# An antibody against a bacterial DUF1499 protein

A loop phenylalanine, touched by three antibody side chains, stands out in this site on a bacterial DUF1499 domain-containing protein. The heavy chain meets the target's loops, while the light chain also reaches its helices.

Target sequence: MAQKSKQGEALGLISNALSPCPDKPNCVCSSDKSDVNHYIDPLPLVHEDIANSLVILKEVIVEMNGTLQAESDDYLAATFTSAIFGFVDDLEIKIDSNQNLIHFRSASRMGHSDMGVNKKRVELLKQLYQQKLKEHY

Starting antibody Fv: VH: QVQLQESGPGLVKPSQTLSLTCSFSGFSLTSPDIGVGWIRQPSGKGLEWLAHILGNDNKGYNPSLKSRLTISKDTSKNQVSLKITSVTAADTAVYFCARATAAIDTFDSWGQGTLVTVSS VL: DIQMTQSTSSLSASVGDRVTITCRASQSVNMNLNWYQQKPGKAVKLLIYWAISLESGVPSRFSGSGSGTDYTLTISSLQQEDFATYFCQQSFQLPLTFGQGTKLEIK

The predicted pose of the binder on its target:
Amino acid sequence: MAQKSKQGEALGLISNALSPCPDKPNCVCSSDKSDVNHYIDPLPLVHEDIANSLVILKEVIVEMNGTLQAESDDYLAATFTSAIFGFVDDLEIKIDSNQNLIHFRSASRMGHSDMGVNKKRVELLKQLYQQKLKEHY
Amino acid sequence: QVQLQESGPGLVKPSQTLSLTCSFSGFSLTSPDIGVGWIRQPSGKGLEWLAHILGNDNKGYNPSLKSRLTISKDTSKNQVSLKITSVTAADTAVYFCARATAAIDTFDSWGQGTLVTVSS
Amino acid sequence: DIQMTQSTSSLSASVGDRVTITCRASQSVNMNLNWYQQKPGKAVKLLIYWAISLESGVPSRFSGSGSGTDYTLTISSLQQEDFATYFCQQSFQLPLTFGQGTKLEIK
Repeated sequence: MAQKSKQGEALGLISNALSPCPDKPNCVCSSDKSDVNHYIDPLPLVHEDIANSLVILKEVIVEMNGTLQAESDDYLAATFTSAIFGFVDDLEIKIDSNQNLIHFRSASRMGHSDMGVNKKRVELLKQLYQQKLKEHY
Repeated sequence: QVQLQESGPGLVKPSQTLSLTCSFSGFSLTSPDIGVGWIRQPSGKGLEWLAHILGNDNKGYNPSLKSRLTISKDTSKNQVSLKITSVTAADTAVYFCARATAAIDTFDSWGQGTLVTVSS
Repeated sequence: DIQMTQSTSSLSASVGDRVTITCRASQSVNMNLNWYQQKPGKAVKLLIYWAISLESGVPSRFSGSGSGTDYTLTISSLQQEDFATYFCQQSFQLPLTFGQGTKLEIK
């Protein structure tokens, strides 16, 4: 299970947006409010400052033991692996400058249930991001 | 509702094999996102992780004791067993079993522990 | 192996006090840091996981902070039931390792 989980990749952007969640409980996303079973709130893009927000997000990801996998001007992909279980979860972030929002998608590569870890991880990331944002402004 | 209880011999002579059983209820050890671990605490000392086993039978051992440890499970009985070979007085401790979940990647429910004394 | 150090082995306090307990790792554990409460004759209780996240059913007077190598457990207003020994533990890598404990005693 853990070895097969390490072989995958994040889904990436489809039509310049994060992918919707599959019909599995091991995924959360902010891009579709009507998907109530997977929905998690996005964050605001403070000061319309995409570059600074990406710097802070990368710092938080590394602090949380994430490994950056891909980066563009408004997109990040990272992986998280557990020491006991060895599963790989994908975190994807898309900054939407038109709406001034930071969108998140977090999903397990394998299995059906994650026991809520993807939601908990995004909640922790948001908390750390907001704390670190206060330090930069 | 999650409960774990350790059982063991109480007293073991040096050089013998120590056998411990963790009996649990409130969950099944059949999923790769659930595990049971063993942790021990010598008198007046800190906690030491020994081993864990996951529902898919994946195992981890503390490398300082790895050659002496064997962990196994009986899913139908909701039991996990730990064997420690060639025991010495240094193995005298309270032994705990605990559940781990992928949700938080740590031990969220513990048994009350069982004392094992290694003495001649 | 990652050594976890709790510099204070024993701490005296009164009900109502704000108490802090510290934990230092020999290398960064990137917030893979947990706090446990141990009372004699009782099962060990998880309080905090991922350095700052409160386990379900744990009172809000408990909080965790820190990053990298330095972590703190705080009890904002000490209650009688909080007198216990507190351990930190890292989940960053195997072998999992614990601090030696800090015993919180009534003054």

Every structure and outcome here comes from computation, not measurement. Numbering is sequential along each chain, and "the parent" means the best design so far.

## Around the helices and margins

Light-chain Trp50, in CDR-L2, lies against the target's helical Val117, Lys120, Arg121 and Leu124. What does W50Y do? Predicted affinity falls. Tyrosine only grazes target Leu124, and a new hydrogen bond from light-chain Tyr49 to target Lys120 does not compensate. Tryptophan's larger ring probably covers this surface better.

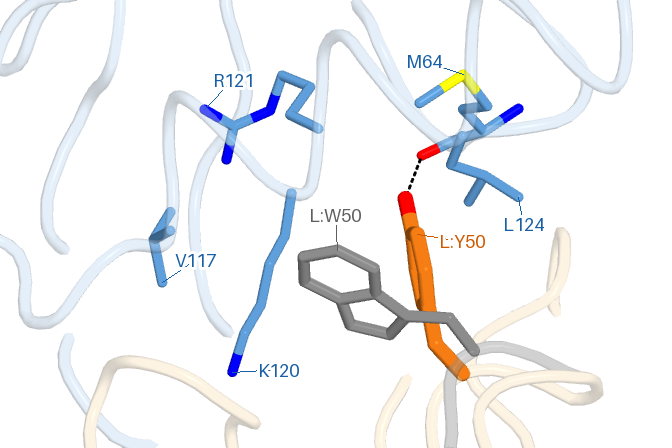
Light-chain W50Y near target Val117, Lys120, Arg121 and Leu124, with the old side chain gray, the new orange and the target blue. Dashes in these pictures mark polar contacts in a single prediction; only those that persist from model to model count as bonds in the text.

Heavy-chain Asn56, in CDR-H2, scarcely reaches target Met1. How does N56Y fare? The modelled interaction gets weaker. The ring settles against that methionine, but heavy-chain Asp33 loses target Met115, possibly a poor exchange.

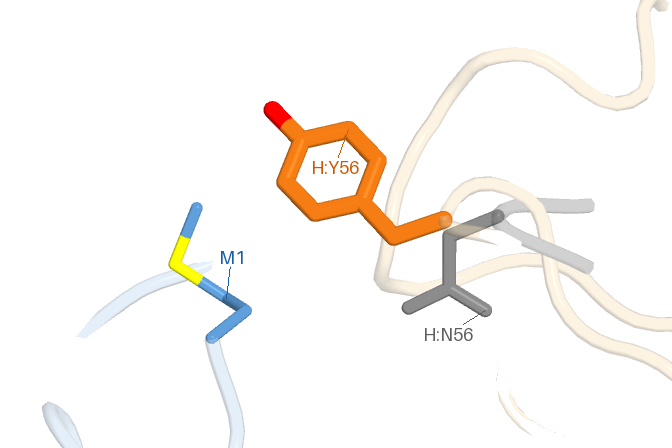
Heavy-chain N56Y beside target Met1.

What happens when light-chain F92L replaces a CDR-L3 ring resting on target Asn65? Computed binding is about the same, and the parent stays. Leucine keeps the contact, suggesting that it needs no aromatic ring.

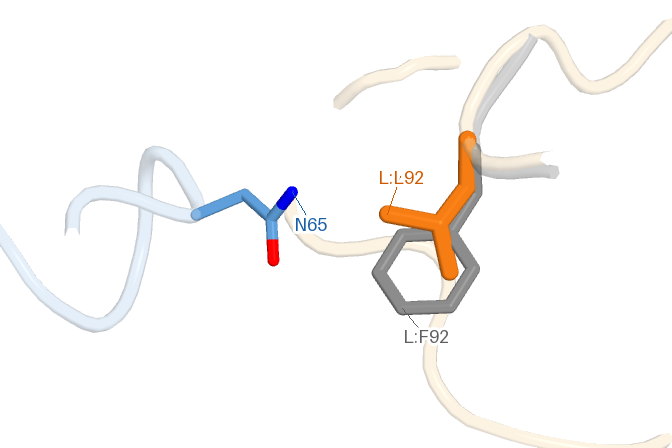
Light-chain F92L beside target Asn65.

## The hydrophobic loops

Heavy-chain Leu54 touches target Phe85, and heavy-chain Thr101 touches target Met115. What follows from L54K with T101V? Computed binding goes down sharply. The antibody cannot be placed reliably, so its contacts are unknown. A charge beside phenylalanine may be costly, but neither mutation is tested alone.

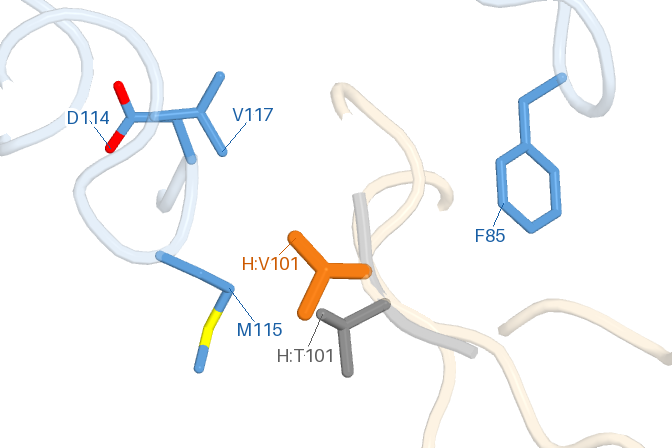
Heavy-chain T101V near target Phe85 and Met115.

Heavy-chain Pro32 and Ile34 meet target Phe87 and Met115 respectively, while heavy-chain Asp105 touches target Ser82 and hydrogen-bonds to the backbone of target Ala83 and Ile84. What do P32R, I34L and D105N do together? They are predicted to impair binding. The first two keep their partners, but the asparagine bonds to target Ser82 instead of the backbone, and heavy-chain Ala100 loses target Phe85. Altered seating of this loop may be responsible.

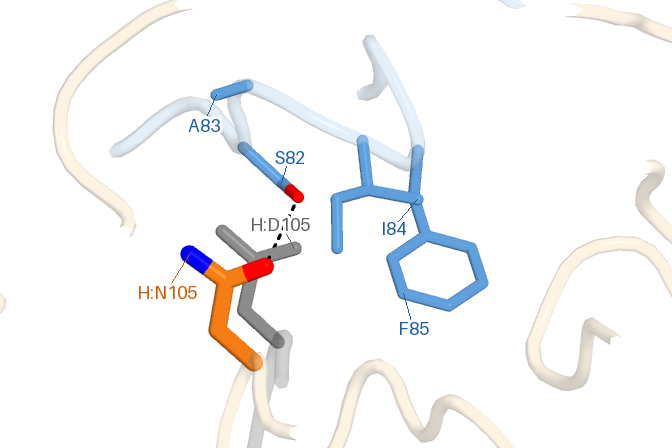
Heavy-chain D105N beside target Ser82, Ala83, Ile84 and Phe85.

## Target Asn65 and the surface under CDR-H3

Light-chain Asn30, in CDR-L1, touches and hydrogen-bonds to target Asn65. How does N30K compare? Predicted affinity rises, and this becomes the parent. Lysine keeps the contact without the hydrogen bond, so contacts alone do not explain the gain. Longer-range attraction to target Glu63 is one possibility.

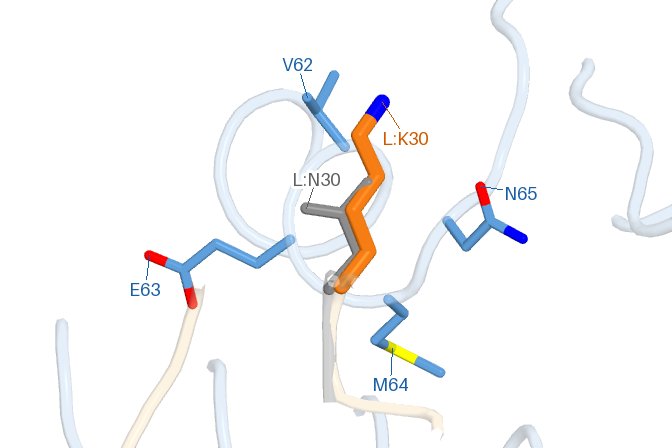
Light-chain N30K near target Glu63 and Asn65.

Heavy-chain Ala102, in CDR-H3, rests on target Phe85, and light-chain Ser91 skims target Ala83. What comes of A102S with S91D? The pair is predicted to be helpful and is carried forward. Both positions keep their contacts, while heavy-chain Asp105 loses its bonds to the target backbone. The contacts offer no clear explanation, and neither mutation can take sole credit.

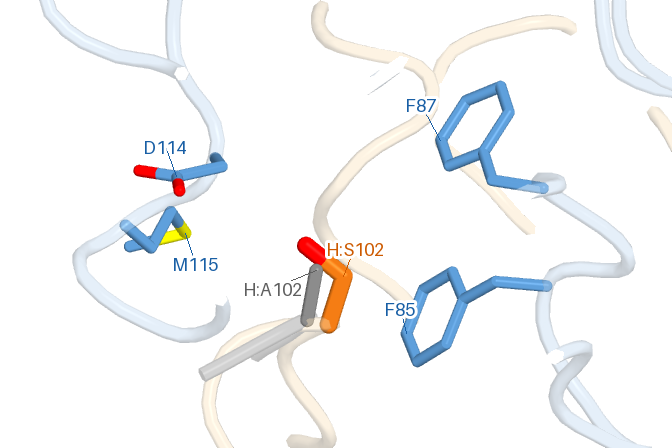
Heavy-chain A102S near target Phe85 and Phe87.

Heavy-chain Ala103 sits against target Met115. What does A103R change? Predicted affinity holds about level, and the parent stays. Arginine forms a salt bridge with target Asp89, bonds to the backbone of target Met110, and touches target Phe87, Asp114 and Val117. Lost contacts with target Met115, or the cost of confining a long charged side chain, may offset these gains.

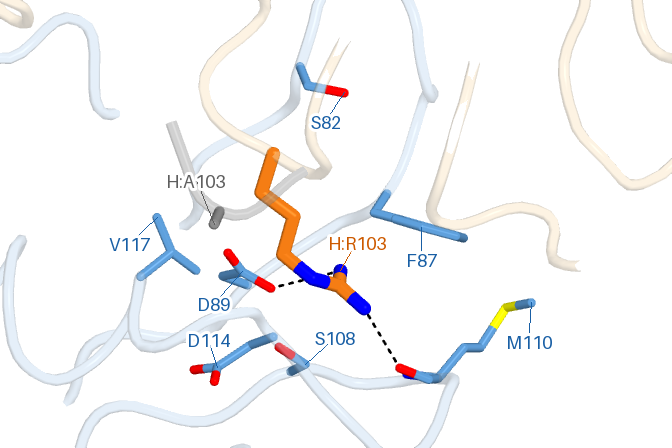
Heavy-chain A103R near target Phe87, Asp89 and Met110, with the old binder overlaid on the new pose.

What if heavy-chain A103G instead removes that alanine's methyl group from beside target Met115? The mutation is predicted to be harmless, though it is not kept. Glycine only brushes target Asp114, Met115 and Val117, so the methyl probably contributes little.

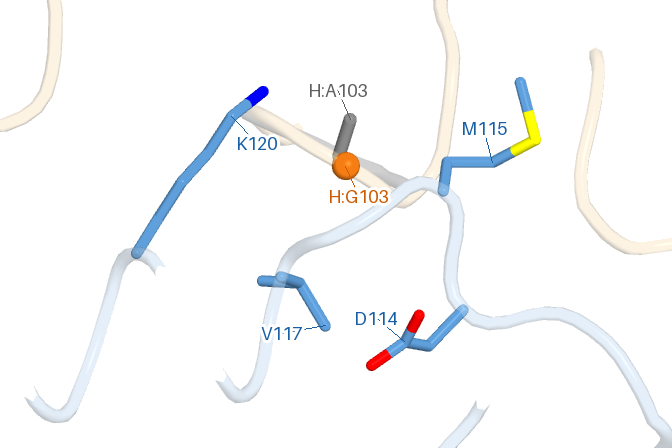
Heavy-chain A103G near target Asp114, Met115 and Val117.

Heavy-chain Ser102 touches target Phe85, light-chain Lys30 touches target Asn65, and light-chain Gln93 grazes target Ala83. How does a trial of S102A, K30N and Q93E turn out? The modelled interaction gets much weaker. Contacts hardly change, apart from a restored hydrogen bond to target Asn65. Undoing the helpful lysine likely contributes, and the glutamate may add unwelcome charge near light-chain Asp91.

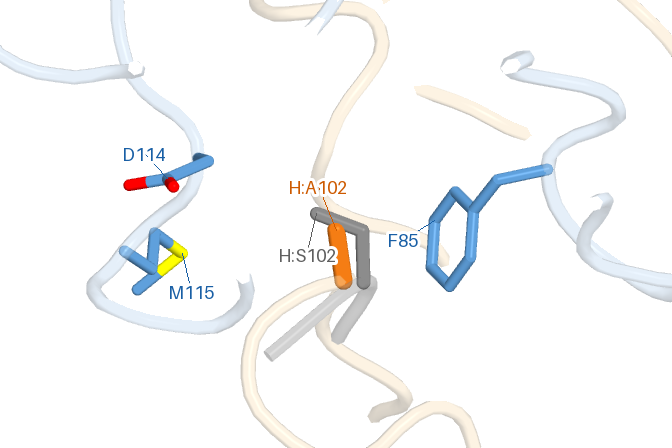
Heavy-chain S102A near target Phe85, Asp114 and Met115.

## Where CDR-H1 and CDR-H3 meet the target

Heavy-chain Asp33 and Ile34 both lean on target Met115, and heavy-chain Ser102 on target Phe85. What results from D33G, I34V and S102R? Computed binding goes up, giving a new parent. Glycine makes only glancing contacts, and valine keeps its partner. Arginine stretches across target Phe85, Phe87, Asp114 and Met115 and forms a salt bridge with target Asp89, on a strand. Light-chain Met31 also gains contact with target Met64 and a backbone hydrogen bond to target Glu63. Arginine's combination of reach and charge plausibly helps, although this trial does not isolate it.

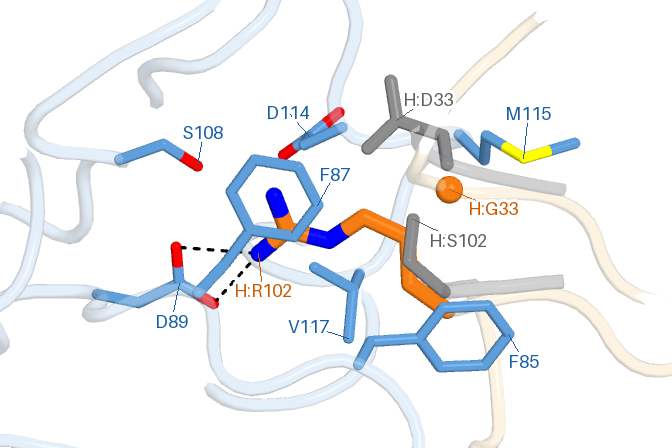
Heavy-chain S102R and D33G near target Phe85, Phe87, Asp89 and Met115.

With heavy-chain Arg102 so placed and heavy-chain Ala103 against target Met115, what do R102S and A103G do? Predicted affinity falls. Serine retains only target Phe85, and glycine makes little contact, although heavy-chain Asp105 regains its bonds to the target backbone. Since A103G made little difference in an earlier parent, losing arginine is the likelier cause.

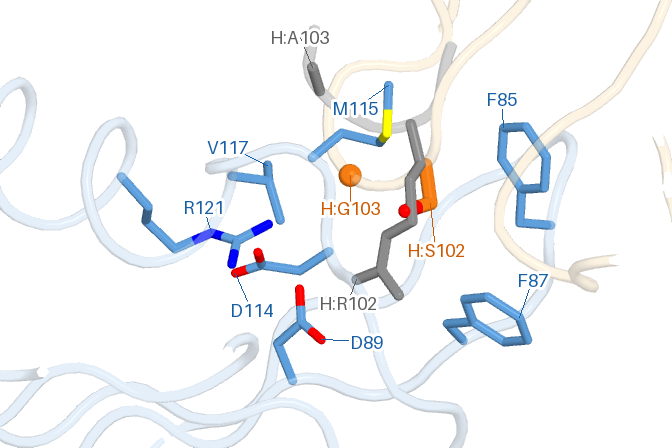
Heavy-chain R102S and A103G near target Phe85, Asp89 and Met115.

Heavy-chain Val34 contacts target Met115. What is the effect of V34I alone? The modelled interaction is essentially unchanged, and valine stays. Isoleucine meets the same methionine, so either branched side chain seems adequate.

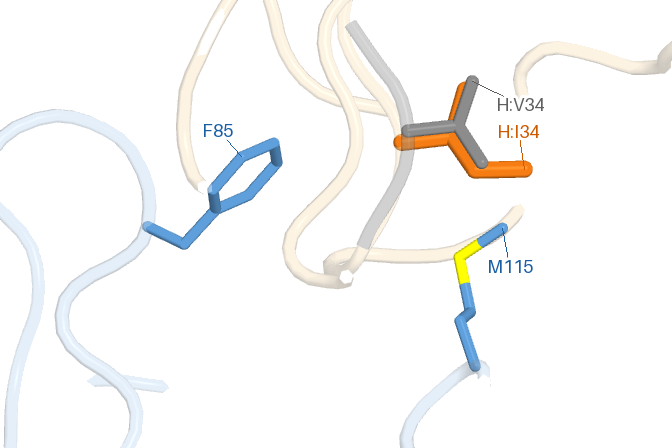
Heavy-chain V34I near target Phe85 and Met115.

What about heavy-chain V34I and R102A with light-chain K30N, replacing residues whose target partners include Met115, Asp89 and Asn65 respectively? The combination is predicted to be harmful. Alanine touches target Phe85 and Phe87 but cannot form the salt bridge, and light-chain Met31 loses its added contacts. The asparagine's hydrogen bond returns. With V34I neutral alone, the loss probably reflects removing the arginine, the lysine or both.

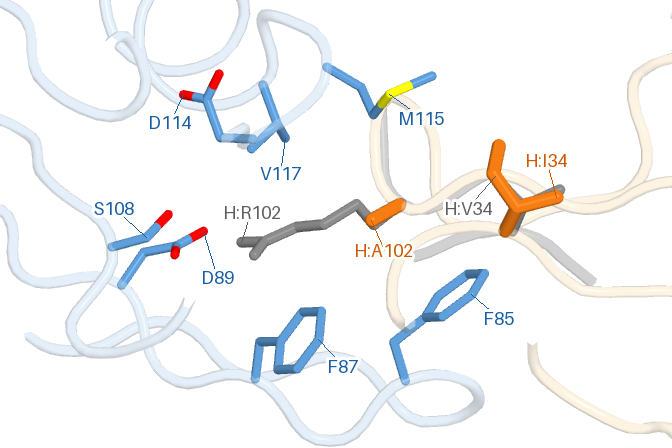
Heavy-chain R102A and V34I near target Phe85, Phe87, Asp89 and Met115.

## The helices under CDR-L1

Light-chain Met31 nestles against target Glu63, Met64 and Leu128, sharing a backbone hydrogen bond with the glutamate. How does M31W fare? Computed binding goes down steeply. Tryptophan keeps those partners and heavy-chain Arg102 gains a bond to target Ser108, but light-chain Ile52 loses target Leu124. The rigid ring may fit less well than flexible methionine, though the contacts hardly explain so large a drop.

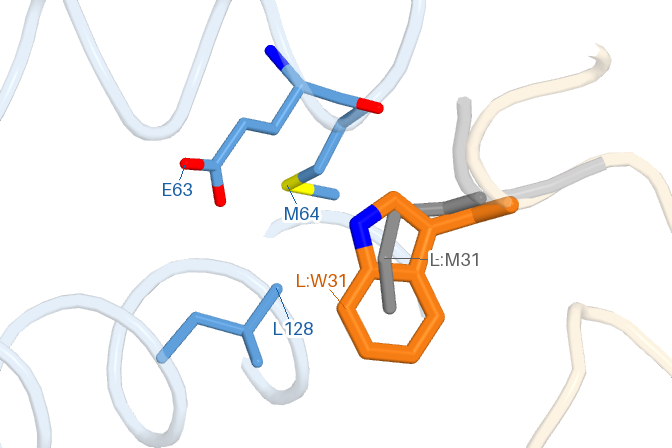
Light-chain M31W beside target Glu63, Met64 and Leu128.

## The whole interface

The best design carries heavy-chain D33G, I34V and A102R with light-chain N30K and S91D. Its predicted binding is far better than the starting antibody's, and its interface is confidently modelled.

Final sequence: VH: QVQLQESGPGLVKPSQTLSLTCSFSGFSLTSPGVGVGWIRQPSGKGLEWLAHILGNDNKGYNPSLKSRLTISKDTSKNQVSLKITSVTAADTAVYFCARATRAIDTFDSWGQGTLVTVSS VL: DIQMTQSTSSLSASVGDRVTITCRASQSVKMNLNWYQQKPGKAVKLLIYWAISLESGVPSRFSGSGSGTDYTLTISSLQQEDFATYFCQQDFQLPLTFGQGTKLEIK

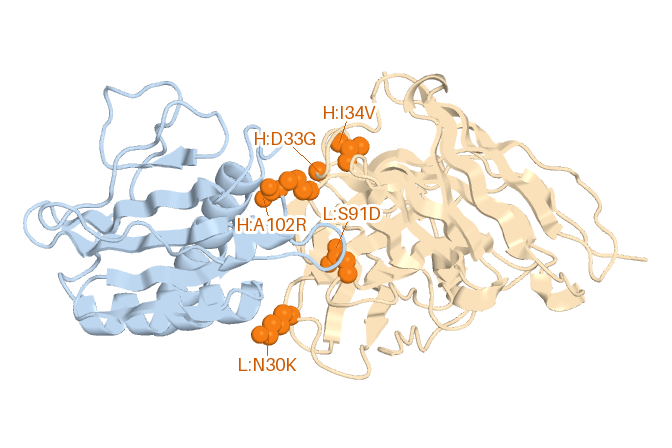
The final complex, with the target pale blue, the antibody pale orange and side chains that differ from the start as orange spheres.

On the heavy chain, the predictions favor arginine at 102, spanning target Phe85 and Phe87 and pairing with target Asp89, although the evidence comes from combined mutations. Nonpolar contacts accompany it: heavy-chain Pro32 on target Phe87, heavy-chain Leu54 on target Phe85, and valine or isoleucine at heavy-chain 34 on target Met115.

On the light chain, they favor broad Trp50 and flexible Met31 against the helices, with Lys30 beside target Asn65. Light-chain 92 accepts leucine or phenylalanine, and heavy-chain 103 tolerated very different sizes while its neighbour at 102 was serine.

They disfavor tyrosine at light-chain 50 or heavy-chain 56, tryptophan at light-chain 31, and the combinations containing heavy-chain L54K or D105N. An added contact or salt bridge does not by itself ensure stronger predicted binding.